The target is the HTH APSES-type domain of the cell pattern formation-associated protein StuA from Emericella nidulans: RVTATLWEDEGSLCYQVEAKGVCVARREDNGMINGTKLLNVAGMTRGRRDGILKSEKVRNVVKIGPMHLKGVWIPFDRALEFANKEKITDLLYPLFVQHISNLLYHP

The starting binder is a 116-residue nanobody (VHH): QLQLVESGGGLVQAGGSMRLSCAASGTFPPDMMGWHRQAPGKQRELVAKILSKHPKYDDSVKGRFTISRDNTKNTVYLQMNSLKVEDTAVYYCAAITVNGRIYEYWGQGTQVTVSS

A model of the two together, with the target as the first chain:
């Protein structure tokens, strides 16, 4: 189940999926995904998660705003690689659909 | 529900300027507004959109067109400068509201004709 919300401070729509009680978002404007929340779905310890995300060459840290938007945002392809490695892609699958907005239009 | 009314189209010579306006009226203000255009025999394409204070433009109009919005009037504007014959199209105002899902609204369109 995927939903759309606004991220006014960034001027973007967000698409989000809840898995294992964790909301994981993808921003519309550049396709980045909240890697902190993605790795939380995988059940990683804080230490392992933070270590992995610190080593990402392309990342954007969000410290202010709604809880599910806070964290380390990473490129779409890196997020998909992590989801595949951790065997959680099926739990998050709508998040990785290329034309995700087509799932959300109301006629 | 939202209703969108465009104005400002017409005939202009190449190199000229024109300003389009689109007023939204209805139950709630739109979250995002923008402009699309459709030339004869072509599919409708995005020209420009604005969410909050963040404009985005198709590459074909960057540097020539400017989108802006007056939230007190729920009105979006498209300033079109350095117009080309290729800009000839029906221009449609579009608006989106988001509440878990995406709700899309369209105006009836206004003709812009650029003559050489």
């Amino acid at each position: 189940r995927v939903t759309a919300t606004l991220w006014e401070d960034e001027g973007s729509l967000c698409y989000q999926v809840e898995a294992k009680g964790v909301c994981v978002a993808r921003r519309e404007d550049n396709g980045m995904i909240n890697g902190t929340k993605l790795l939380n779905v995988a059940g990683m310890t804080r230490g392992r998660r933070d270590g992995i995300l610190k080593s990402e060459k392309v990342r954007n840290v969000v410290k202010i705003g709604p809880m599910h938007l806070k964290g380390v945002w990473i490129p779409f392809d890196r997020a998909l690689e992590f989801a595949n490695k951790e065997k959680i892609t099926d739990l998050l699958y709508p998040l990785f659909v290329q034309h995700i907005s087509n799932l959300l239009y109301h006629p | 529900q939202l209703q969108l009314v465009e104005s400002g189209g017409g005939l202009v010579q190449a190199g000229g300027s024109m300003r389009l306006s689109c007023a939204a009226s209805g139950t709630f203000p739109p979250d995002m507004m923008g402009w699309h255009r459709q030339a004869p025999g072509k599919q409708r394409e995005l020209v420009a959109k604005i969410l909050s204070k963040h404009p985005k433009y198709d590459d074909s109009v960057k540097g020539r067109f400017t989108i802006s919005r007056d939230n007190t009037k729920n009105t979006v504007y498209l300033q079109m400068n350095s117009l080309k014959v290729e800009d000839t199209a029906v221009y449609y105002c579009a608006a989106i509201t988001v509440n878990g899902r995406i709700y899309e609204y369209w105006g009836q369109g206004t003709q812009v004709t650029v003559s050489s």

Numbering is sequential along each chain and follows no antibody scheme. The target site spans strand residues including Ala4 to Leu6 and Gly11 to Leu13, the acidic helical stretch Glu8 to Glu10, the loop residues Glu28 and Asp29, and the segment Leu104 to His106. Initially, the binder's CDR1 touches target Leu6, CDR2 meets target Glu10 to Ser12 and Glu28, and CDR3 forms backbone hydrogen bonds with target Ala4, Leu104 and His106.

All structures and binding effects described here are computed, not measured. Each round is compared with the parent, the best design up to that point.

## Round 1

L51I+S52A+R101I+I102L is expected to enhance affinity. Binder Ile51 adds a contact with target Leu6, and binder Ala52 settles against target Glu8. In CDR3, Ile101 reaches target Leu104, while Leu102 reaches target Leu13 and keeps its backbone hydrogen bonds. Broader hydrophobic packing plausibly outweighs the contact lost between binder Val98 and target Leu6, although no single swap can be credited. This design becomes the parent.

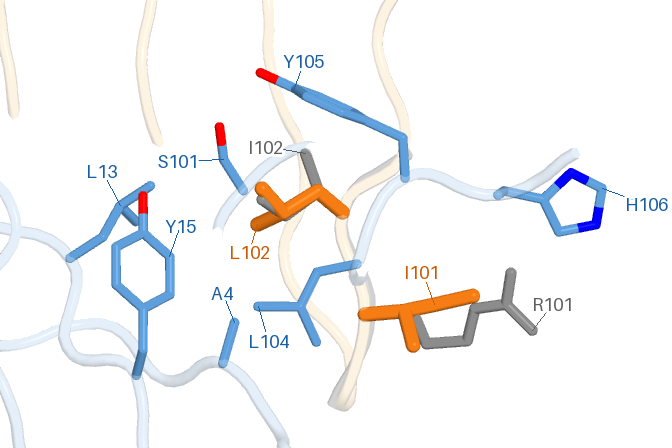
I102L and R101I near target Leu13, Leu104 and His106, with old side chains gray, new ones orange and target residues blue. The close-ups each come from a single predicted structure, whose polar contacts are dashed; the discussion ignores those that don't recur across predictions.

## Round 2

F28L+K56R+T97I is predicted to boost binding. Binder Arg56 keeps the lysine's salt bridge to target Asp29 and adds hydrogen bonds to the backbone of target Glu10 and Gly11, despite lying near the positive target Arg27. Binder positions 28 and 97 make no persistent contact before or after, but indirect contributions cannot be excluded. All three swaps carry forward.

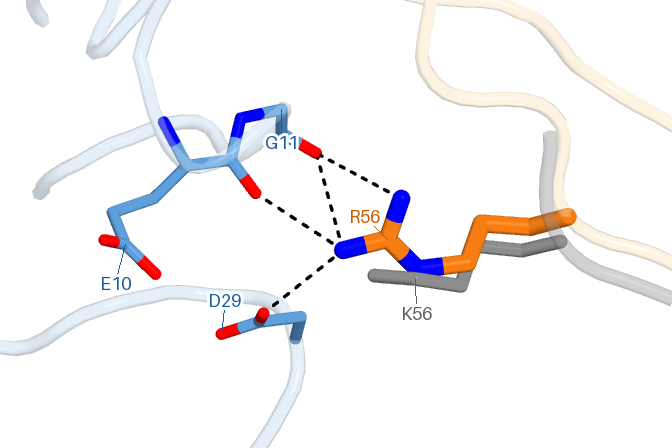
K56R beside target Glu10, Gly11 and Asp29.

## Round 3

V98Y+I101Y+L102Y is expected to reduce affinity sharply, so the parent stays. The original CDR3 side chains lie against the target's Ala4, Thr5, Leu13 and Leu104 to His106. With the tyrosines, the binder cannot be placed reliably. The rings may be too bulky, but no dependable contacts are available to show this.

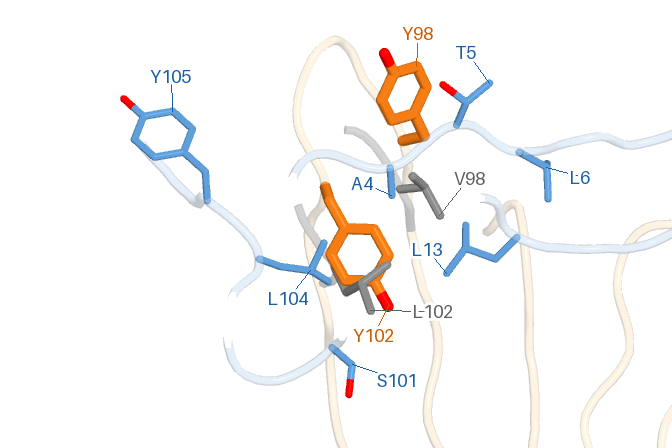
L102Y and V98Y with target Ala4, Thr5, Leu13 and Leu104.

## Round 4

D31A+I51L+R56K is predicted to diminish binding and is not kept. Binder Ala31 only grazes target Leu6, where the aspartate rested, and binder Lys56 makes neither the arginine's salt bridge nor its hydrogen bonds. Binder Leu51 adds target Glu8, but binder Leu102 leaves target Ala4 and Leu13. The cost may be spread over all three binder loops.

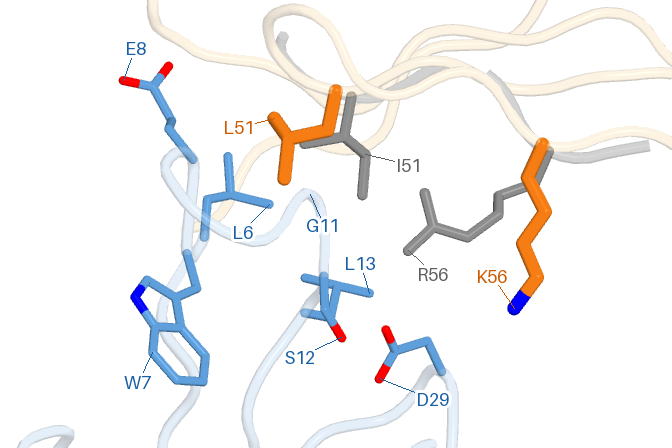
I51L and R56K near target Leu6, Glu8, Gly11 and Asp29.

## Round 5

On its own, V98N is expected to reduce affinity greatly. Binder Val98 sits against target Ala4 and Thr5, whereas the asparagine variant yields no trustworthy complex. A polar amide is probably a poor substitute for a compact hydrophobic group on this strand. Valine is retained.

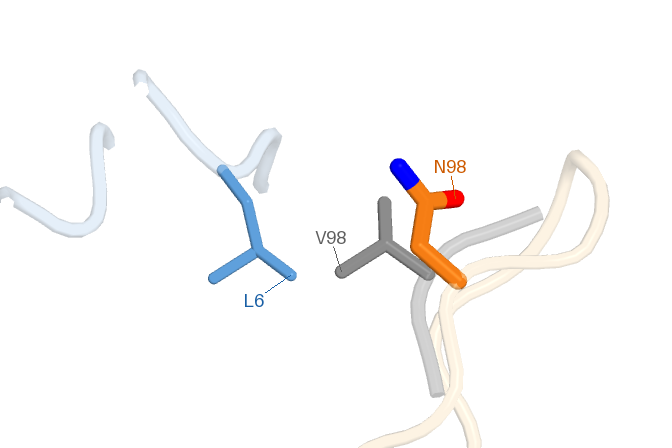
V98N near target Leu6, with the old binder superimposed on the new pose.

## Round 6

R56K leaves predicted binding about the same, and the parent stands. Binder Lys56 preserves the salt bridge to target Asp29 but gives up the backbone hydrogen bonds to target Glu10 and Gly11. Binder His54 also loses its bond to target Glu8. These bonds appear dispensable, which cautions against crediting the gain in round 2 to arginine alone.

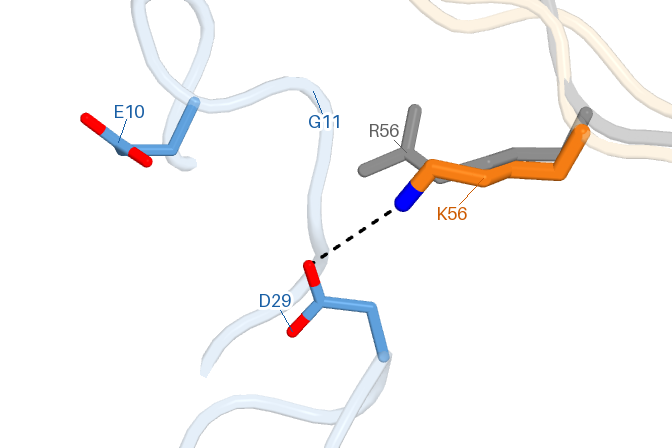
R56K beside target Glu10, Gly11 and Asp29.

## Round 7

I51T+H54L+I101W is predicted to diminish binding severely and is dropped. Binder Thr51 loses target Leu6 and Ser12, and the side chain of binder Leu54 cannot replace the histidine's hydrogen bonds to the target backbone. Binder Trp101 spreads onto target Arg1, Tyr105 and Pro107, yet binder Gly100 loses its bond to target Ala4, and binder Arg56 its salt bridge. Wider contact at one edge apparently fails to offset these losses.

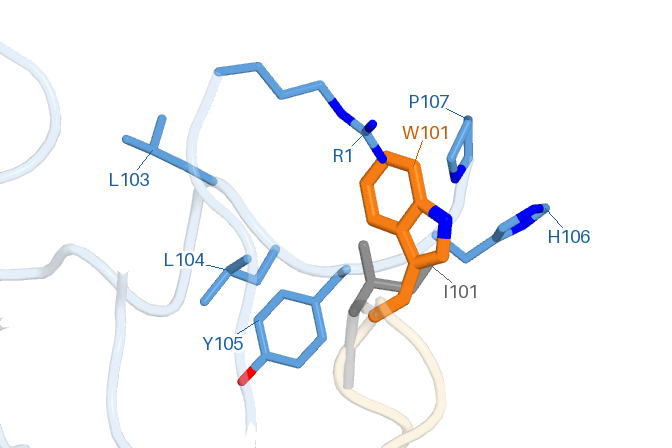
I101W among target Arg1 and Leu103 to Pro107.

## Round 8

The single swap M32R is expected to enhance affinity. In CDR1, Met32 only brushes target Leu13, whereas Arg32 forms a salt bridge with target Glu28, already a partner of binder Lys49. Turning a little-used position into a complementary charge likely explains the gain, even though binder Arg56 loses its bond to target Gly11. This variant is the new parent.

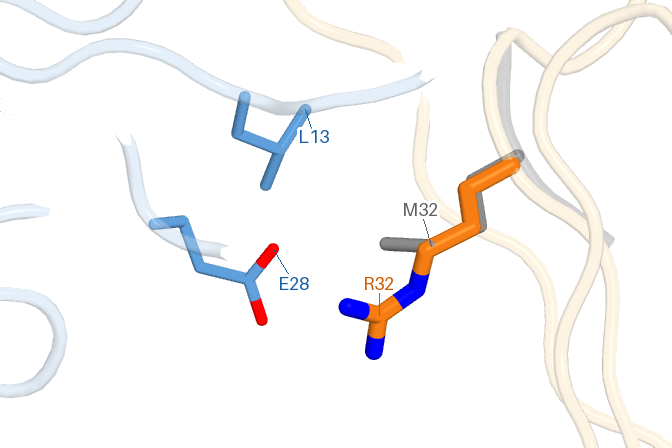
M32R with target Leu13 and Glu28.

## Round 9

I51G is predicted to diminish binding drastically. Binder Ile51 covers target Leu6 and Gly11 to Leu13, and without it no reliable binding arrangement emerges. Glycine removes that hydrophobic cover and may also loosen CDR2. The parent keeps isoleucine.

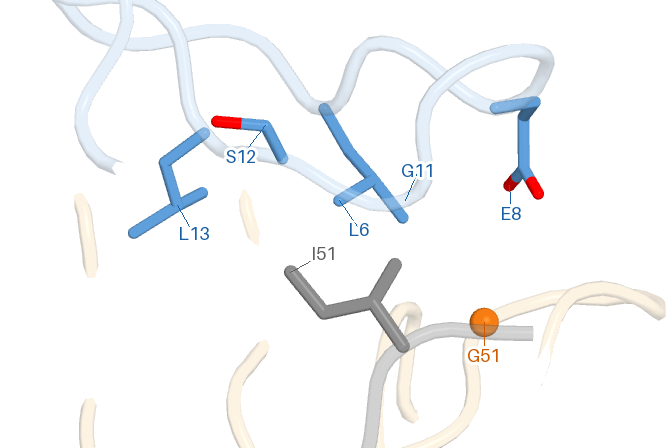
I51G facing target Leu6 and Gly11 to Leu13.

## Round 10

I51L+G100P+L102F is expected to reduce affinity markedly and is discarded. Binder Leu51 keeps the isoleucine's contacts, so the trouble probably lies in CDR3. There, Pro100, which has no backbone amide hydrogen, loses the glycine's bond to target Ala4. Binder Phe102 loses target Ala4, Leu13 and Tyr105, along with the backbone pairing to target Leu104. The effects of these swaps cannot be separated.

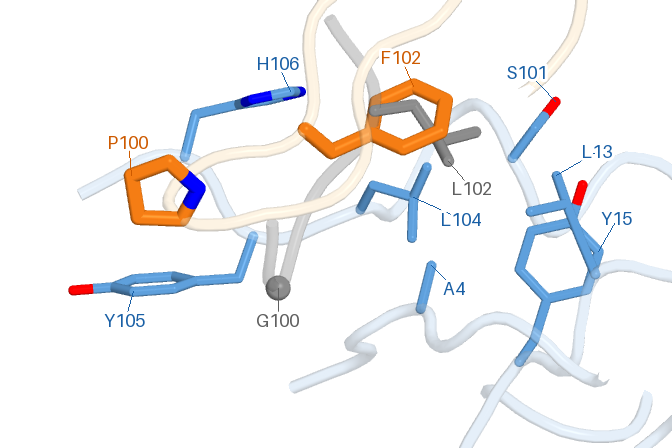
L102F and G100P near target Ala4, Leu13 and Leu104 to His106.

## Round 11

I51L+R56K+I101R+E104I is predicted to diminish binding, leaving the parent in place. Binder Leu51 trades target Leu13 for Glu8, and binder Arg101 trades packing against target Leu104 for a hydrogen bond to the backbone of target Tyr105. Binder Lys56 keeps the salt bridge, and binder Ile104 still meets target Tyr105. Lost hydrophobic contact may contribute, but gains elsewhere leave the cause unclear.

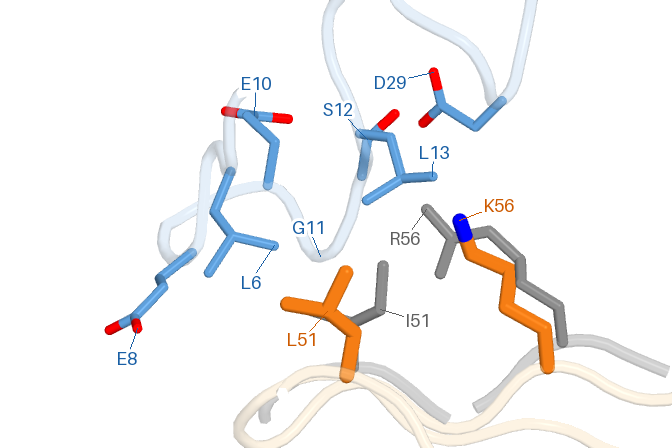
I51L and R56K with target Leu6, Glu8, Leu13 and Asp29.

## Round 12

K49H+H54Y+V98D+E104I is expected to reduce affinity steeply and is not adopted. The variant has no dependable placement. It replaces the lysine that pairs with target Glu28 and the histidine that bonds to target Asp9, and puts a charge where valine meets the target strand. Any of these could contribute.

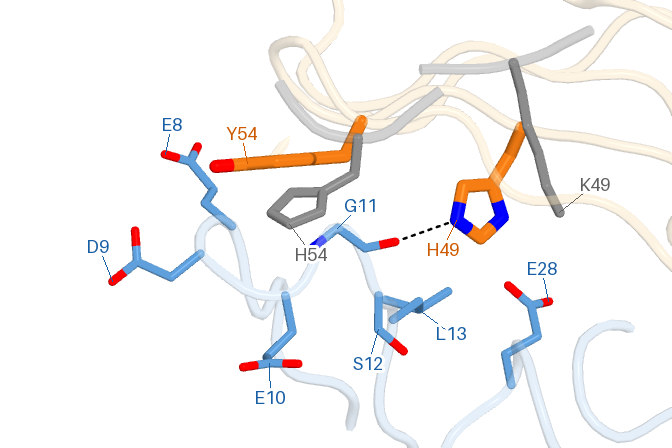
H54Y and K49H near target Asp9, Glu10 and Glu28.

## Round 13

H54K alone is predicted to diminish binding strongly, so histidine stays. Binder Lys54 still bonds to the backbone of target Asp9 but no longer lies against target Glu10. Elsewhere, binder Arg56, Val98 and Ile101 lose their contacts with target Glu10, Ala4 and Leu104, respectively. A positive charge might seem suited to this acidic stretch, but the fit of the histidine ring appears to matter more.

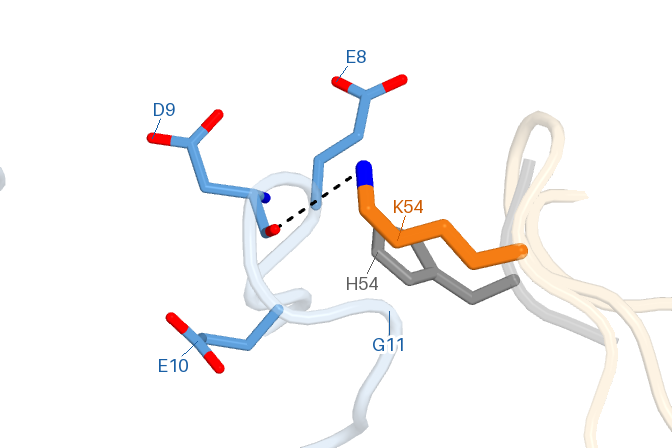
H54K beside target Glu8 to Gly11.

## Round 14

I51H+L102W+Y103N is expected to reduce affinity greatly and is set aside. In the parent, binder Ile51 and Leu102 both touch target Leu13, and binder Tyr103 rests on target His106. The new complex is too uncertain to interpret, though larger or more polar rings may fit poorly around target Leu13.

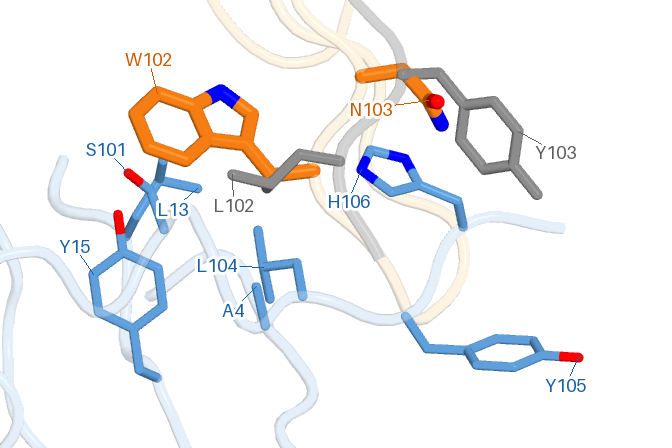
L102W and Y103N with target Leu13 and Leu104 to His106.

## Round 15

I51S+H54Y+R56N+G100Q is predicted to diminish binding severely, and the parent is unchanged. No credible docked structure results. The swaps remove the hydrophobic side chain over target Leu6 and the charge facing target Asp29, and alter the residues bonded to target Asp9 and Ala4. Their individual costs are unresolved.

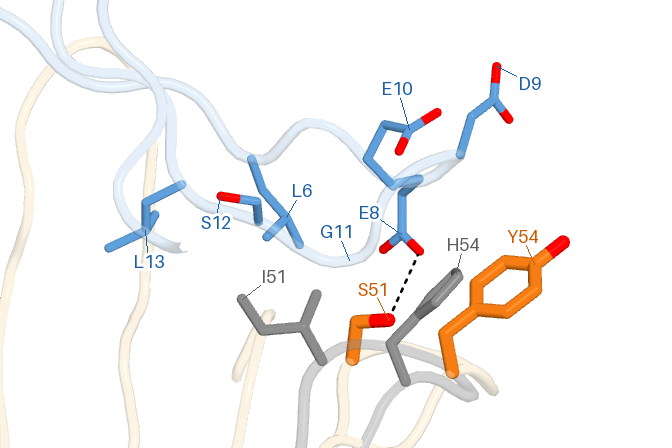
I51S and H54Y near target Leu6 and Glu8 to Leu13.

## Round 16

With I51L+R56K+L102I, expected affinity is essentially unchanged, and the parent is retained. Binder Ile102 reproduces the leucine's packing and backbone bonds, and binder Lys56 holds target Asp29. Binder Leu51 leaves target Leu6 and Leu13, and binder Lys49 loses its salt bridge. However, binder Val98 picks up both target leucines and binder Ile96 reaches target Leu13, which may compensate.

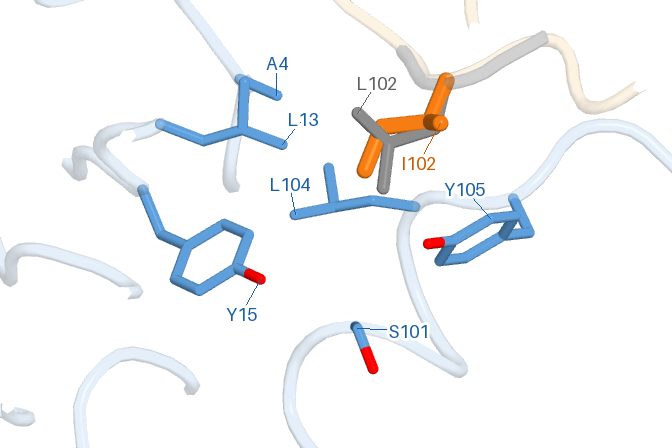
L102I among target Ala4, Leu13, Leu104 and Tyr105.

## Round 17

H54N is expected to reduce affinity sharply and is not kept. Binder Asn54 touches only target Gly11, losing the hydrogen bond to target Asp9 and the contact with target Glu10. Binder Leu102 also loses its backbone bond to target Leu104. As with lysine, the result suggests that polarity cannot replace the histidine's shape.

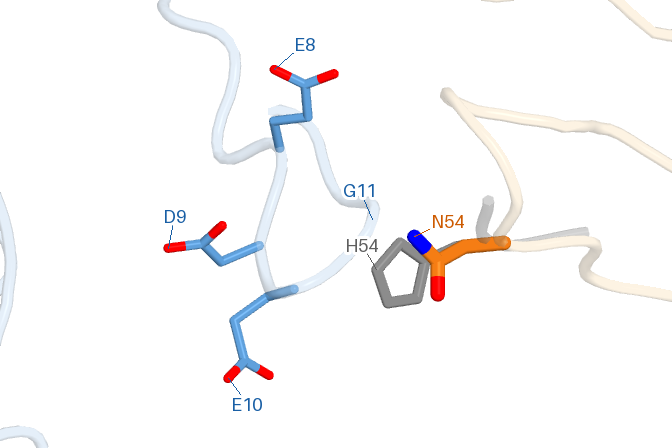
H54N beside target Glu8 to Gly11.

## Round 18

R56E+V98Y+E104F is predicted to diminish binding drastically, so the parent stays. The binder's position cannot be established. Binder Glu56 would plausibly repel target Asp29, the arginine's partner, and binder Tyr98 may crowd target Ala4 and Thr5. The effect of binder Phe104, replacing a glutamate that meets target Tyr105, is unknown.

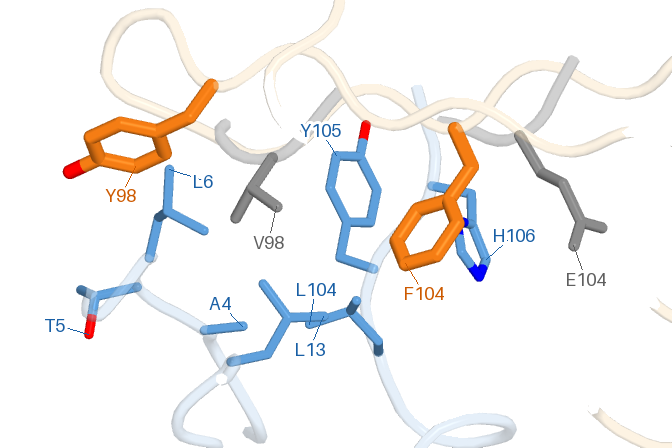
V98Y and E104F with target Ala4, Thr5 and Tyr105.

## Final design

The best design overall is the one from round 8: QLQLVESGGGLVQAGGSMRLSCAASGTLPPDRMGWHRQAPGKQRELVAKIIAKHPRYDDSVKGRFTISRDNTKNTVYLQMNSLKVEDTAVYYCAAIIVNGILYEYWGQGTQVTVSS

It carries F28L+M32R+L51I+S52A+K56R+T97I+R101I+I102L. Together these swaps are expected to enhance affinity greatly over the starting binder, and the interface is modelled with confidence.

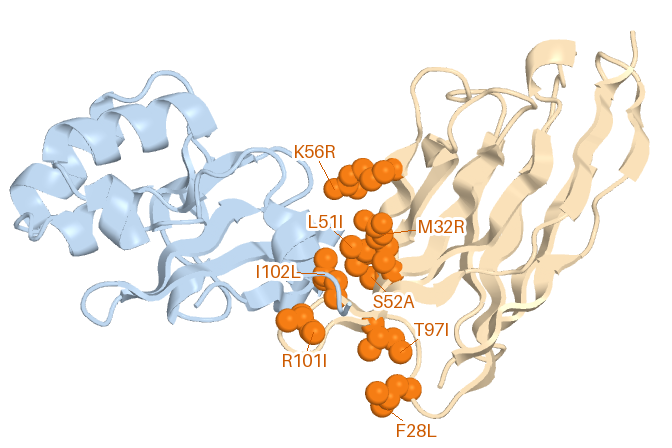
The whole final complex, with the target pale blue, the binder pale orange and side chains that differ from the start shown as orange spheres.

## What the predictions favor

The predictions favor aliphatic side chains at binder positions 51, 98 and 102, covering the target surface around Ala4, Leu6, Leu13 and Leu104. Single swaps support the importance of binder Ile51 and Val98, while exchanging leucine and isoleucine at 51 and 102 is tolerated in one combination. The favored CDR3 also has Ile101 against target Leu104 and His106, and pairs with the target backbone through binder Gly100 and Leu102.

Toward the target's acidic residues, the preferred binder has histidine at 54 against target Asp9 and Glu10, arginine at 32 joining binder Lys49 at target Glu28, and either arginine or lysine at 56 for target Asp29.

The clearest binder changes to avoid are glycine at 51, asparagine at 98, and lysine or asparagine at 54. Aromatic residues at 98 or 102, polar residues at 51, replacement of Gly100 and loss of the positive charge at 56 also accompany much weaker predicted binding, although each is seen only alongside other swaps.